# A helical minibinder against a cyanobacterial NYN domain

An exposed isoleucine, set on a helix among lysines and arginines, marks the site considered here on an NYN domain-containing protein from Cyanophyceae. The binder is an 87-residue helical miniprotein. All structures are predicted, and each effect described reflects a computed assessment of the interface, not a measurement.

Target sequence: MTSSTSKQVPGPSQFTVAVFADGQNVNLFKHTSAIATMISRFSDKFCLYAYHHWRKISVKKEIKLQRYNWRCIDVPITSKNGLDQRLMQDFYHLCQFWQPDVLVLVTNDGDFAPIVKEQLTMGRQVKILGYKGKISKKLTQLLPNDIYFIEDLYQDEELPKAA

Starting binder: QRDESSELFEKLYEKMKKRFDEIYDKLEDYDKDDFSDEIQDDLYEFLDLYQQFLDAYRLGAYMSDDEVEKMFEEFEKIFEKILKQLQ

The isoleucine is target I63, on a helix that also presents V59, K60, E62, K64, Q66 and R67. The binder's first two helices and their connecting loop lie against it, and helix 2 extends toward target R71, F46, C47 and W98. Each step changes several binder residues in the parent, the best design up to that point.

## Contacts around target Q66

Step 1 combines F20->S and L59->I. F20, in helix 1, rests against target I63, Q66 and R67, while L59, in helix 2, meets target C47 and W98. Computed binding goes down. S20 hydrogen bonds to target Q66 but no longer covers I63 or R67, and I59 keeps only W98. Lost nonpolar surface at either position could be responsible.

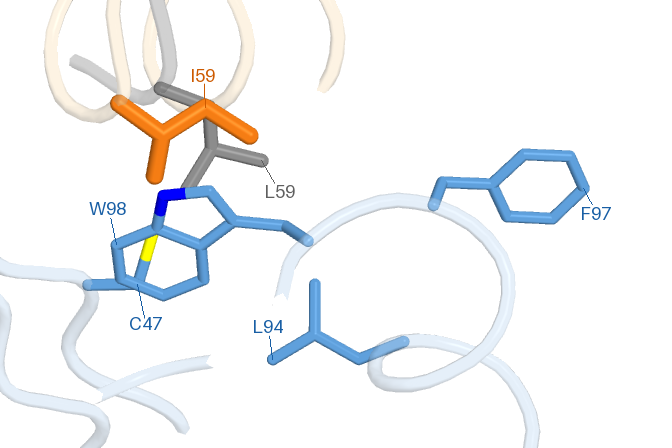
L59->I near target C47, L94, F97 and W98, with the old side chain gray, the new one orange and target residues blue. Each close-up shows one of several predicted models, with close polar atoms joined by dashes; a bond that most other predictions lack is treated as absent in the text.

Step 2 makes I23->T, L27->D, Y30->F and D33->L. I23 grazes target I63, L27 lies against it, the backbones of L27 and Y30 hydrogen bond to target K60, and D33 touches that lysine. The modelled interface deteriorates sharply, leaving no reliable placement of the binder. A carboxylate beside I63 and the loss of one beside K60 are both plausible causes.

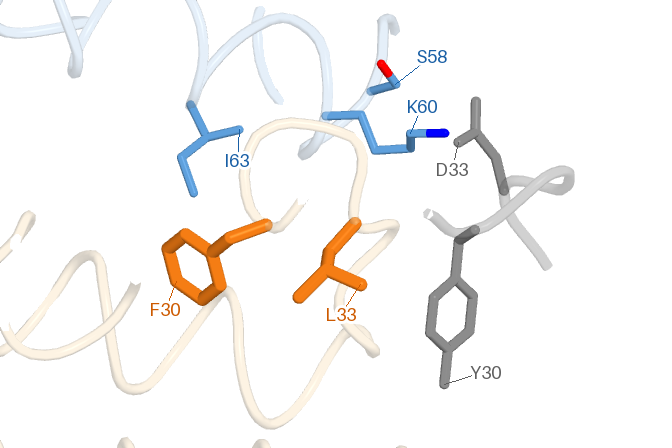
D33->L and Y30->F near target S58, K60 and I63, with the variant laid onto the parent's pose.

In step 3, K11->E and D66->E lie away from the interface, and accompany L59->I and Q51->K. Q51 touches target Q66 and R71 and hydrogen bonds to the C72 backbone, while L59 contacts target C47 and W98. The variant scores below the parent. K51 retains those contacts and adds a salt bridge to target E62, so the new ion pair is not enough. I59 again loses target C47, a possible cost shared with step 1.

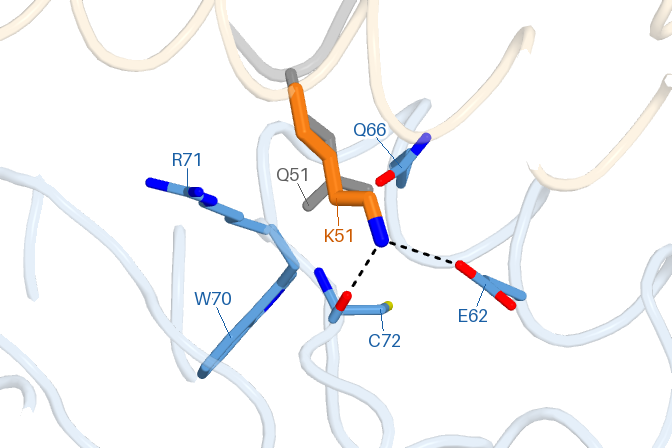
Q51->K beside target E62, Q66, R71 and C72.

Step 4 introduces F20->Y, Q51->L, L54->M and D55->E. F20 covers target I63, Q51 bonds to the target C72 backbone, L54 touches target N69, and D55 pairs with target R71. The set is predicted to be strongly deleterious, and the binder's position becomes uncertain. Leucine has no side-chain group for the hydrogen bond and glutamate may overreach R71, but neither effect is isolated.

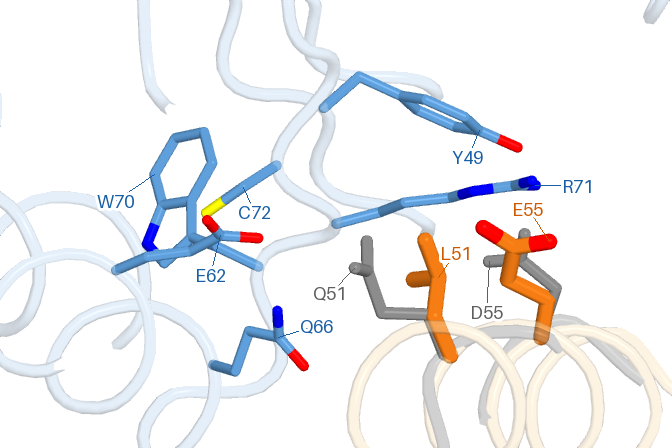
Q51->L and D55->E near target Q66, R71 and C72, with the variant laid onto the parent's pose.

Step 5 tests F20->D, Y30->R, Y44->W and Q51->H. It alters the contacts of F20 with target I63, Y30 with target K60 and Q51 with target Q66, along with those of Y44, which lies against target R55, V59 and E62. Computed binding falls steeply, with no dependable model of the complex. Aspartate is probably a poor cover for I63, and arginine may be repelled by K60.

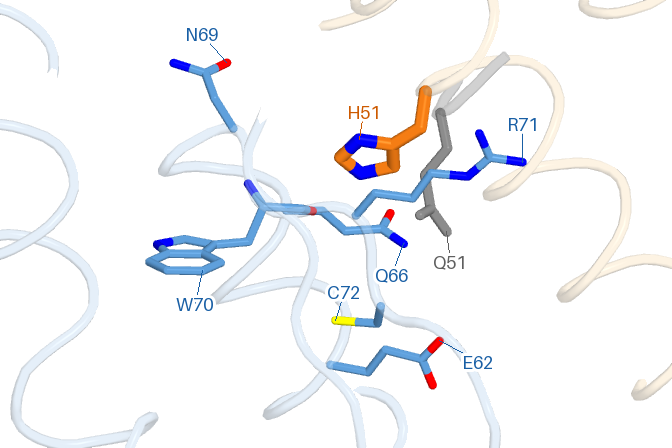
Q51->H beside target E62, Q66, R71 and C72.

## Aromatic side chains and the connecting loop

Step 6 exchanges aromatics through Y24->W and Y44->F. Y24 spans target I63, K64 and R67, and Y44 spans target R55, V59 and E62. The pair is predicted to impair binding. W24 keeps the same partners, whereas F44 loses target E62. The missing hydroxyl may matter, although a poorer fit of the larger indole cannot be excluded.

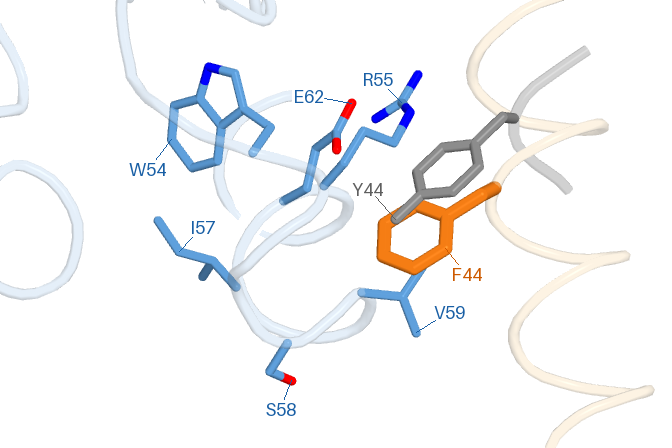
Y44->F near target R55, V59 and E62.

Step 7 brings F20->V, D33->H, F35->V and L54->H. F20 meets target I63, Q66 and R67, the loop residues D33 and F35 touch target K60, F35 also meets target V59, and L54 reaches target N69. The modelled interface deteriorates. The binder shifts, V20, H33 and V35 make no consistent contact, and H54 only brushes N69. The valines seem too short to replace the rings, and a new salt bridge from binder D41 to target R55 does not compensate.

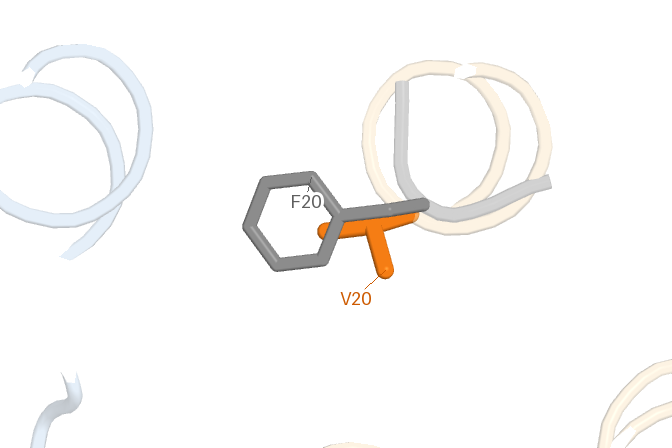
F20->V, with the old binder laid onto the new pose and no target residue close enough to be drawn.

Step 8 pairs Y13->P with L59->M. Y13 is in marginal contact with target N69, and L59 sits against target C47 and W98. This variant scores far below the parent and cannot be placed with confidence. Proline lacks the amide hydrogen that a helix needs, so distortion of helix 1 is a likelier explanation than the conservative methionine change.

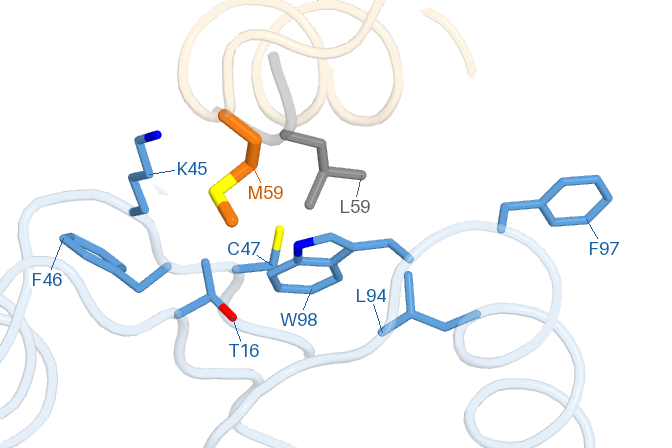
L59->M near target F46, C47, F97 and W98.

Step 9 applies K32->V, at a loop position skimming target K60, and L43->N, at a helix 2 position touching target V59. Predicted binding drops heavily, and no trustworthy arrangement emerges. Asparagine removes a nonpolar partner for V59 and is a weaker helix former, while valine may restrict the loop.

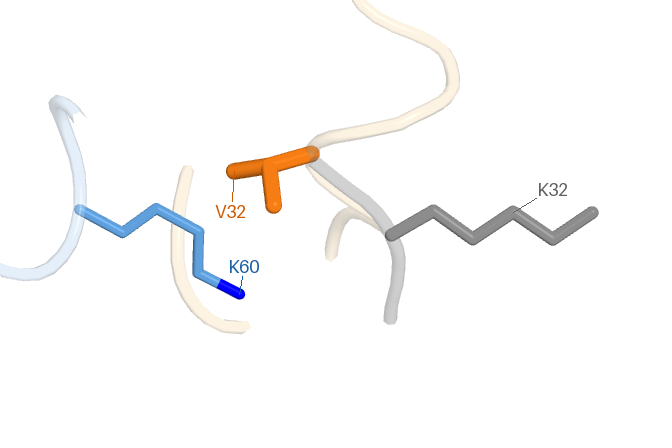
K32->V near target K60, with the variant laid onto the parent's pose.

Step 10 returns to the tyrosines with Y24->Q and Y44->D. Y24 lies along target I63, K64 and R67, and Y44 along target R55, V59 and E62. The changes are predicted to impair binding severely, and the binding mode is left unresolved. Both remove broad aromatic surfaces, and the new aspartate may also be repelled by target E62.

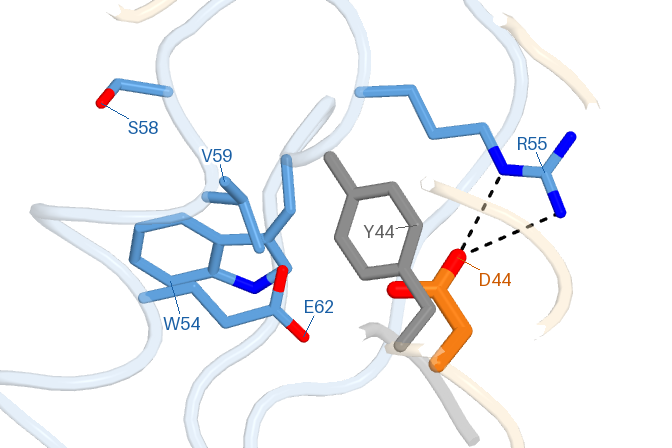
Y44->D near target R55, V59 and E62.

Step 11 uses F20->M and L54->H, replacing the ring against target I63, Q66 and R67 and the leucine against target N69. Computed binding goes down. M20 retains only I63, H54 scarcely reaches N69, and binder L27 loses its own contact with I63. A flexible chain apparently covers less of the helix than phenylalanine does, though the histidine may contribute.

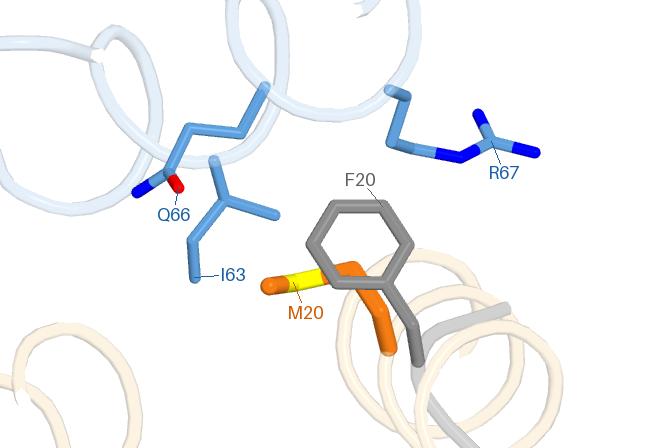
F20->M against target I63, Q66 and R67.

## The face from target V59 to Q66

Step 12 combines L27->I, K32->E, L47->F and L54->M. L27 touches target I63 and bonds through its backbone to target K60, which K32 grazes. L47 meets target E62, I63 and Q66, and L54 meets target N69. The modelled interface improves, and this design becomes the parent. F47 extends the leucine's coverage to target V59. E32 lies along target S58, V59 and K60, hydrogen bonding to S58 and the V59 backbone. I27 keeps I63 without the backbone bond, and M54 has no lasting contact. The larger ring and the charge reversal beside K60 are the likeliest contributors.

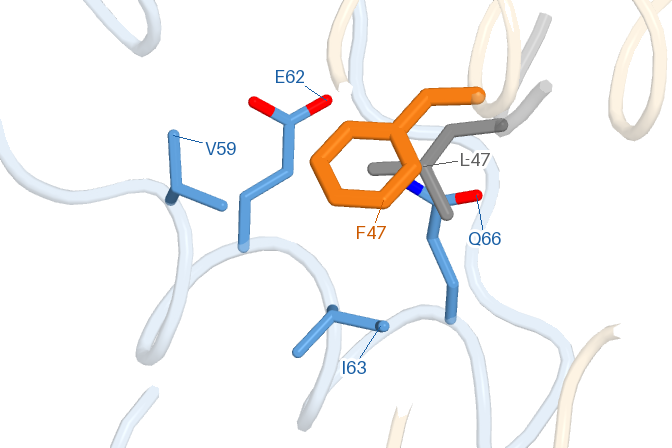
L47->F against target V59, E62, I63 and Q66.

Step 13 makes Y44->F, F47->H, M54->Q and D55->A. Y44 touches target R55 and V59, F47 covers the helix around target I63, M54 is free, and D55 pairs with target R71. The combination is predicted to be highly deleterious, and it yields no credible docking. A smaller, polar ring over I63 and the deleted salt bridge could each account for this.

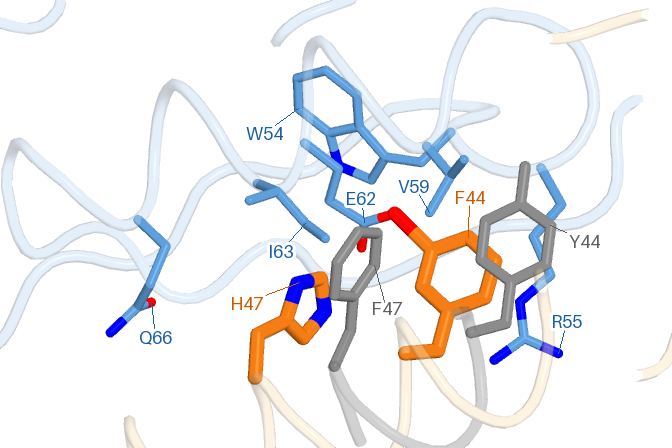
F47->H and Y44->F near target R55, V59, E62, I63 and Q66.

Step 14 introduces E28->M, E32->D and M54->Y. In the parent, the E28 backbone bonds to target K60, E32 engages target S58 to K60, and M54 has no steady partner. Computed binding goes up, and all three changes are carried forward. M28 lies along target K60 and K64, Y54 reaches target N69, and binder I27 and F35 gain contact with K60. D32 makes only light contact, so the glutamate's hydrogen bonds appear dispensable. Nonpolar cover for the lysines' hydrocarbon stems may explain the gain.

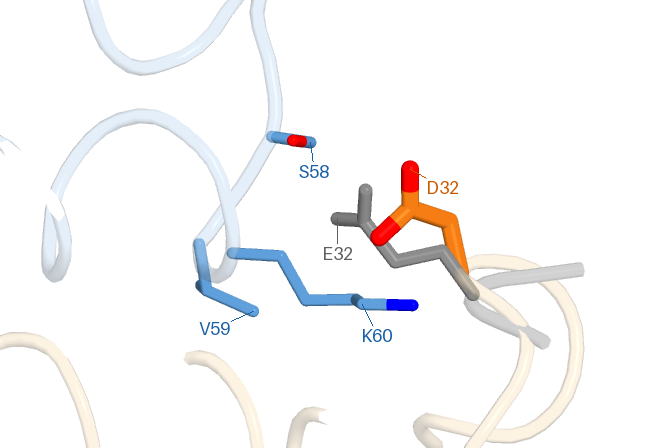
E32->D beside target S58, V59 and K60.

Step 15 tests Y30->D and F47->R. Y30 bonds through its backbone to target K60, and F47 contacts target V59, E62, I63 and Q66. The result scores far below the parent. The binder moves, and D30 keeps the backbone bond. R47 forms a salt bridge with target E62 but gives up V59 and I63, suggesting that an ion pair is a poor substitute for nonpolar contact here.

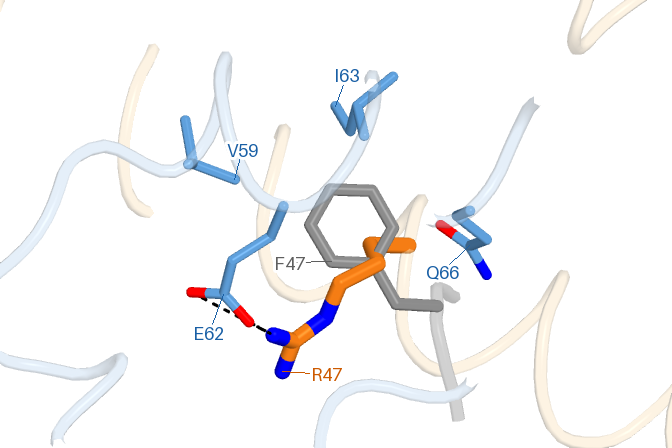
F47->R near target V59, E62, I63 and Q66.

## The target strands and the rim of the site

Step 16 changes two helix 2 residues, Q51->N and R58->N. Q51 hydrogen bonds to target Q66 and the C72 backbone and touches R71, while R58 bonds to the target D44 backbone and rests on F46. The pair is predicted to be beneficial and gives the next parent. N51 keeps only target R71, and N58 just reaches target K45, so local contacts do not explain the gain. The shorter side chains may permit the accompanying shift, which brings binder I27 onto target V59 and lets binder D33 hydrogen bond to target S58.

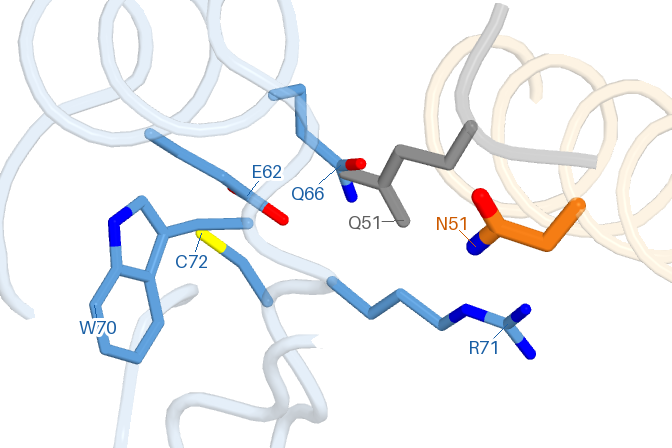
Q51->N near target Q66, R71 and C72.

Step 17 applies M28->L and D31->L. M28 spans target K60 and K64, and the loop residue D31 lightly touches K60. The modelled interface deteriorates markedly. L28 loses K64, L31 has no persistent contact, and binder D33 loses its hydrogen bonds to the target V59 and K60 backbone. Leucine may be too short at position 28, and removing the aspartate may unsettle the loop.

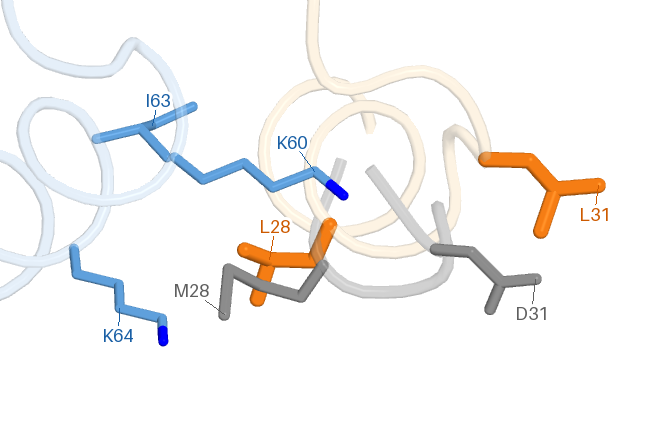
M28->L and D31->L near target K60, I63 and K64.

Step 18 makes D37->Y, Y44->F, F47->V and L59->E. D37 pairs with target R55, Y44 now only skirts target D74 and R86, F47 meets target E62, I63 and Q66, and L59 touches target W98. Computed binding goes down substantially. In a shifted pose, Y37 and E59 make no stable contact, V47 keeps the same partners with less surface, and F44 lies against target R55, V59 and E62. The lost salt bridge and reduced nonpolar contact probably both contribute.

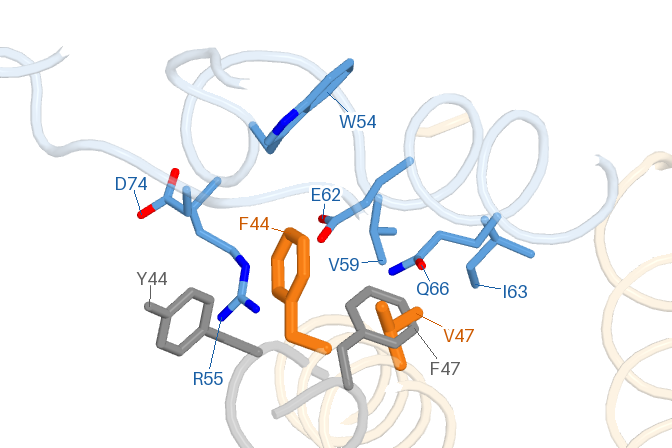
F47->V and Y44->F near target R55, V59, E62, I63 and Q66.

## The complete interface

The best design is that of step 16. Relative to the start it carries L27->I, E28->M, K32->D, L47->F, Q51->N, L54->Y and R58->N. Its interface is modelled with confidence, and its predicted binding is far better.

Final binder: QRDESSELFEKLYEKMKKRFDEIYDKIMDYDDDDFSDEIQDDLYEFFDLYNQFYDAYNLGAYMSDDEVEKMFEEFEKIFEKILKQLQ

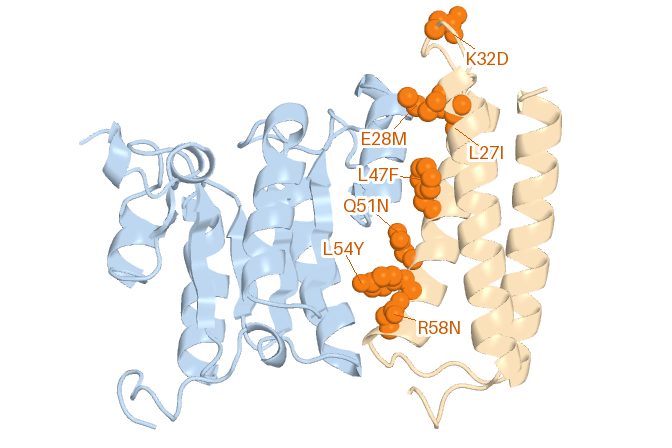
The whole final complex, with the target pale blue, the binder pale orange and side chains that differ from the start as orange spheres.

Because changes come in groups, individual preferences remain inferences. The predictions favor a nonpolar collar around target I63, formed by binder F20, Y24, I27 and F47, with M28 along target K60 and K64 and F35 against target V59. They also favor acidic residues facing the basic rim: binder D21 at target R67, D37 and D41 at R55, D55 at R71, and an aspartate-rich loop at S58 to K60. Toward the strands, the preferred design has a short amide at binder position 51, Y54 bonded to the target F46 backbone, and L59 against target W98.

The predictions disfavor variants that shrink the rings at binder positions 20, 24 and 47 or make them polar, replace Y44 or L59, put leucine in the acidic loop, or put proline in helix 1. An added salt bridge to target E62 does not rescue either variant that forms one.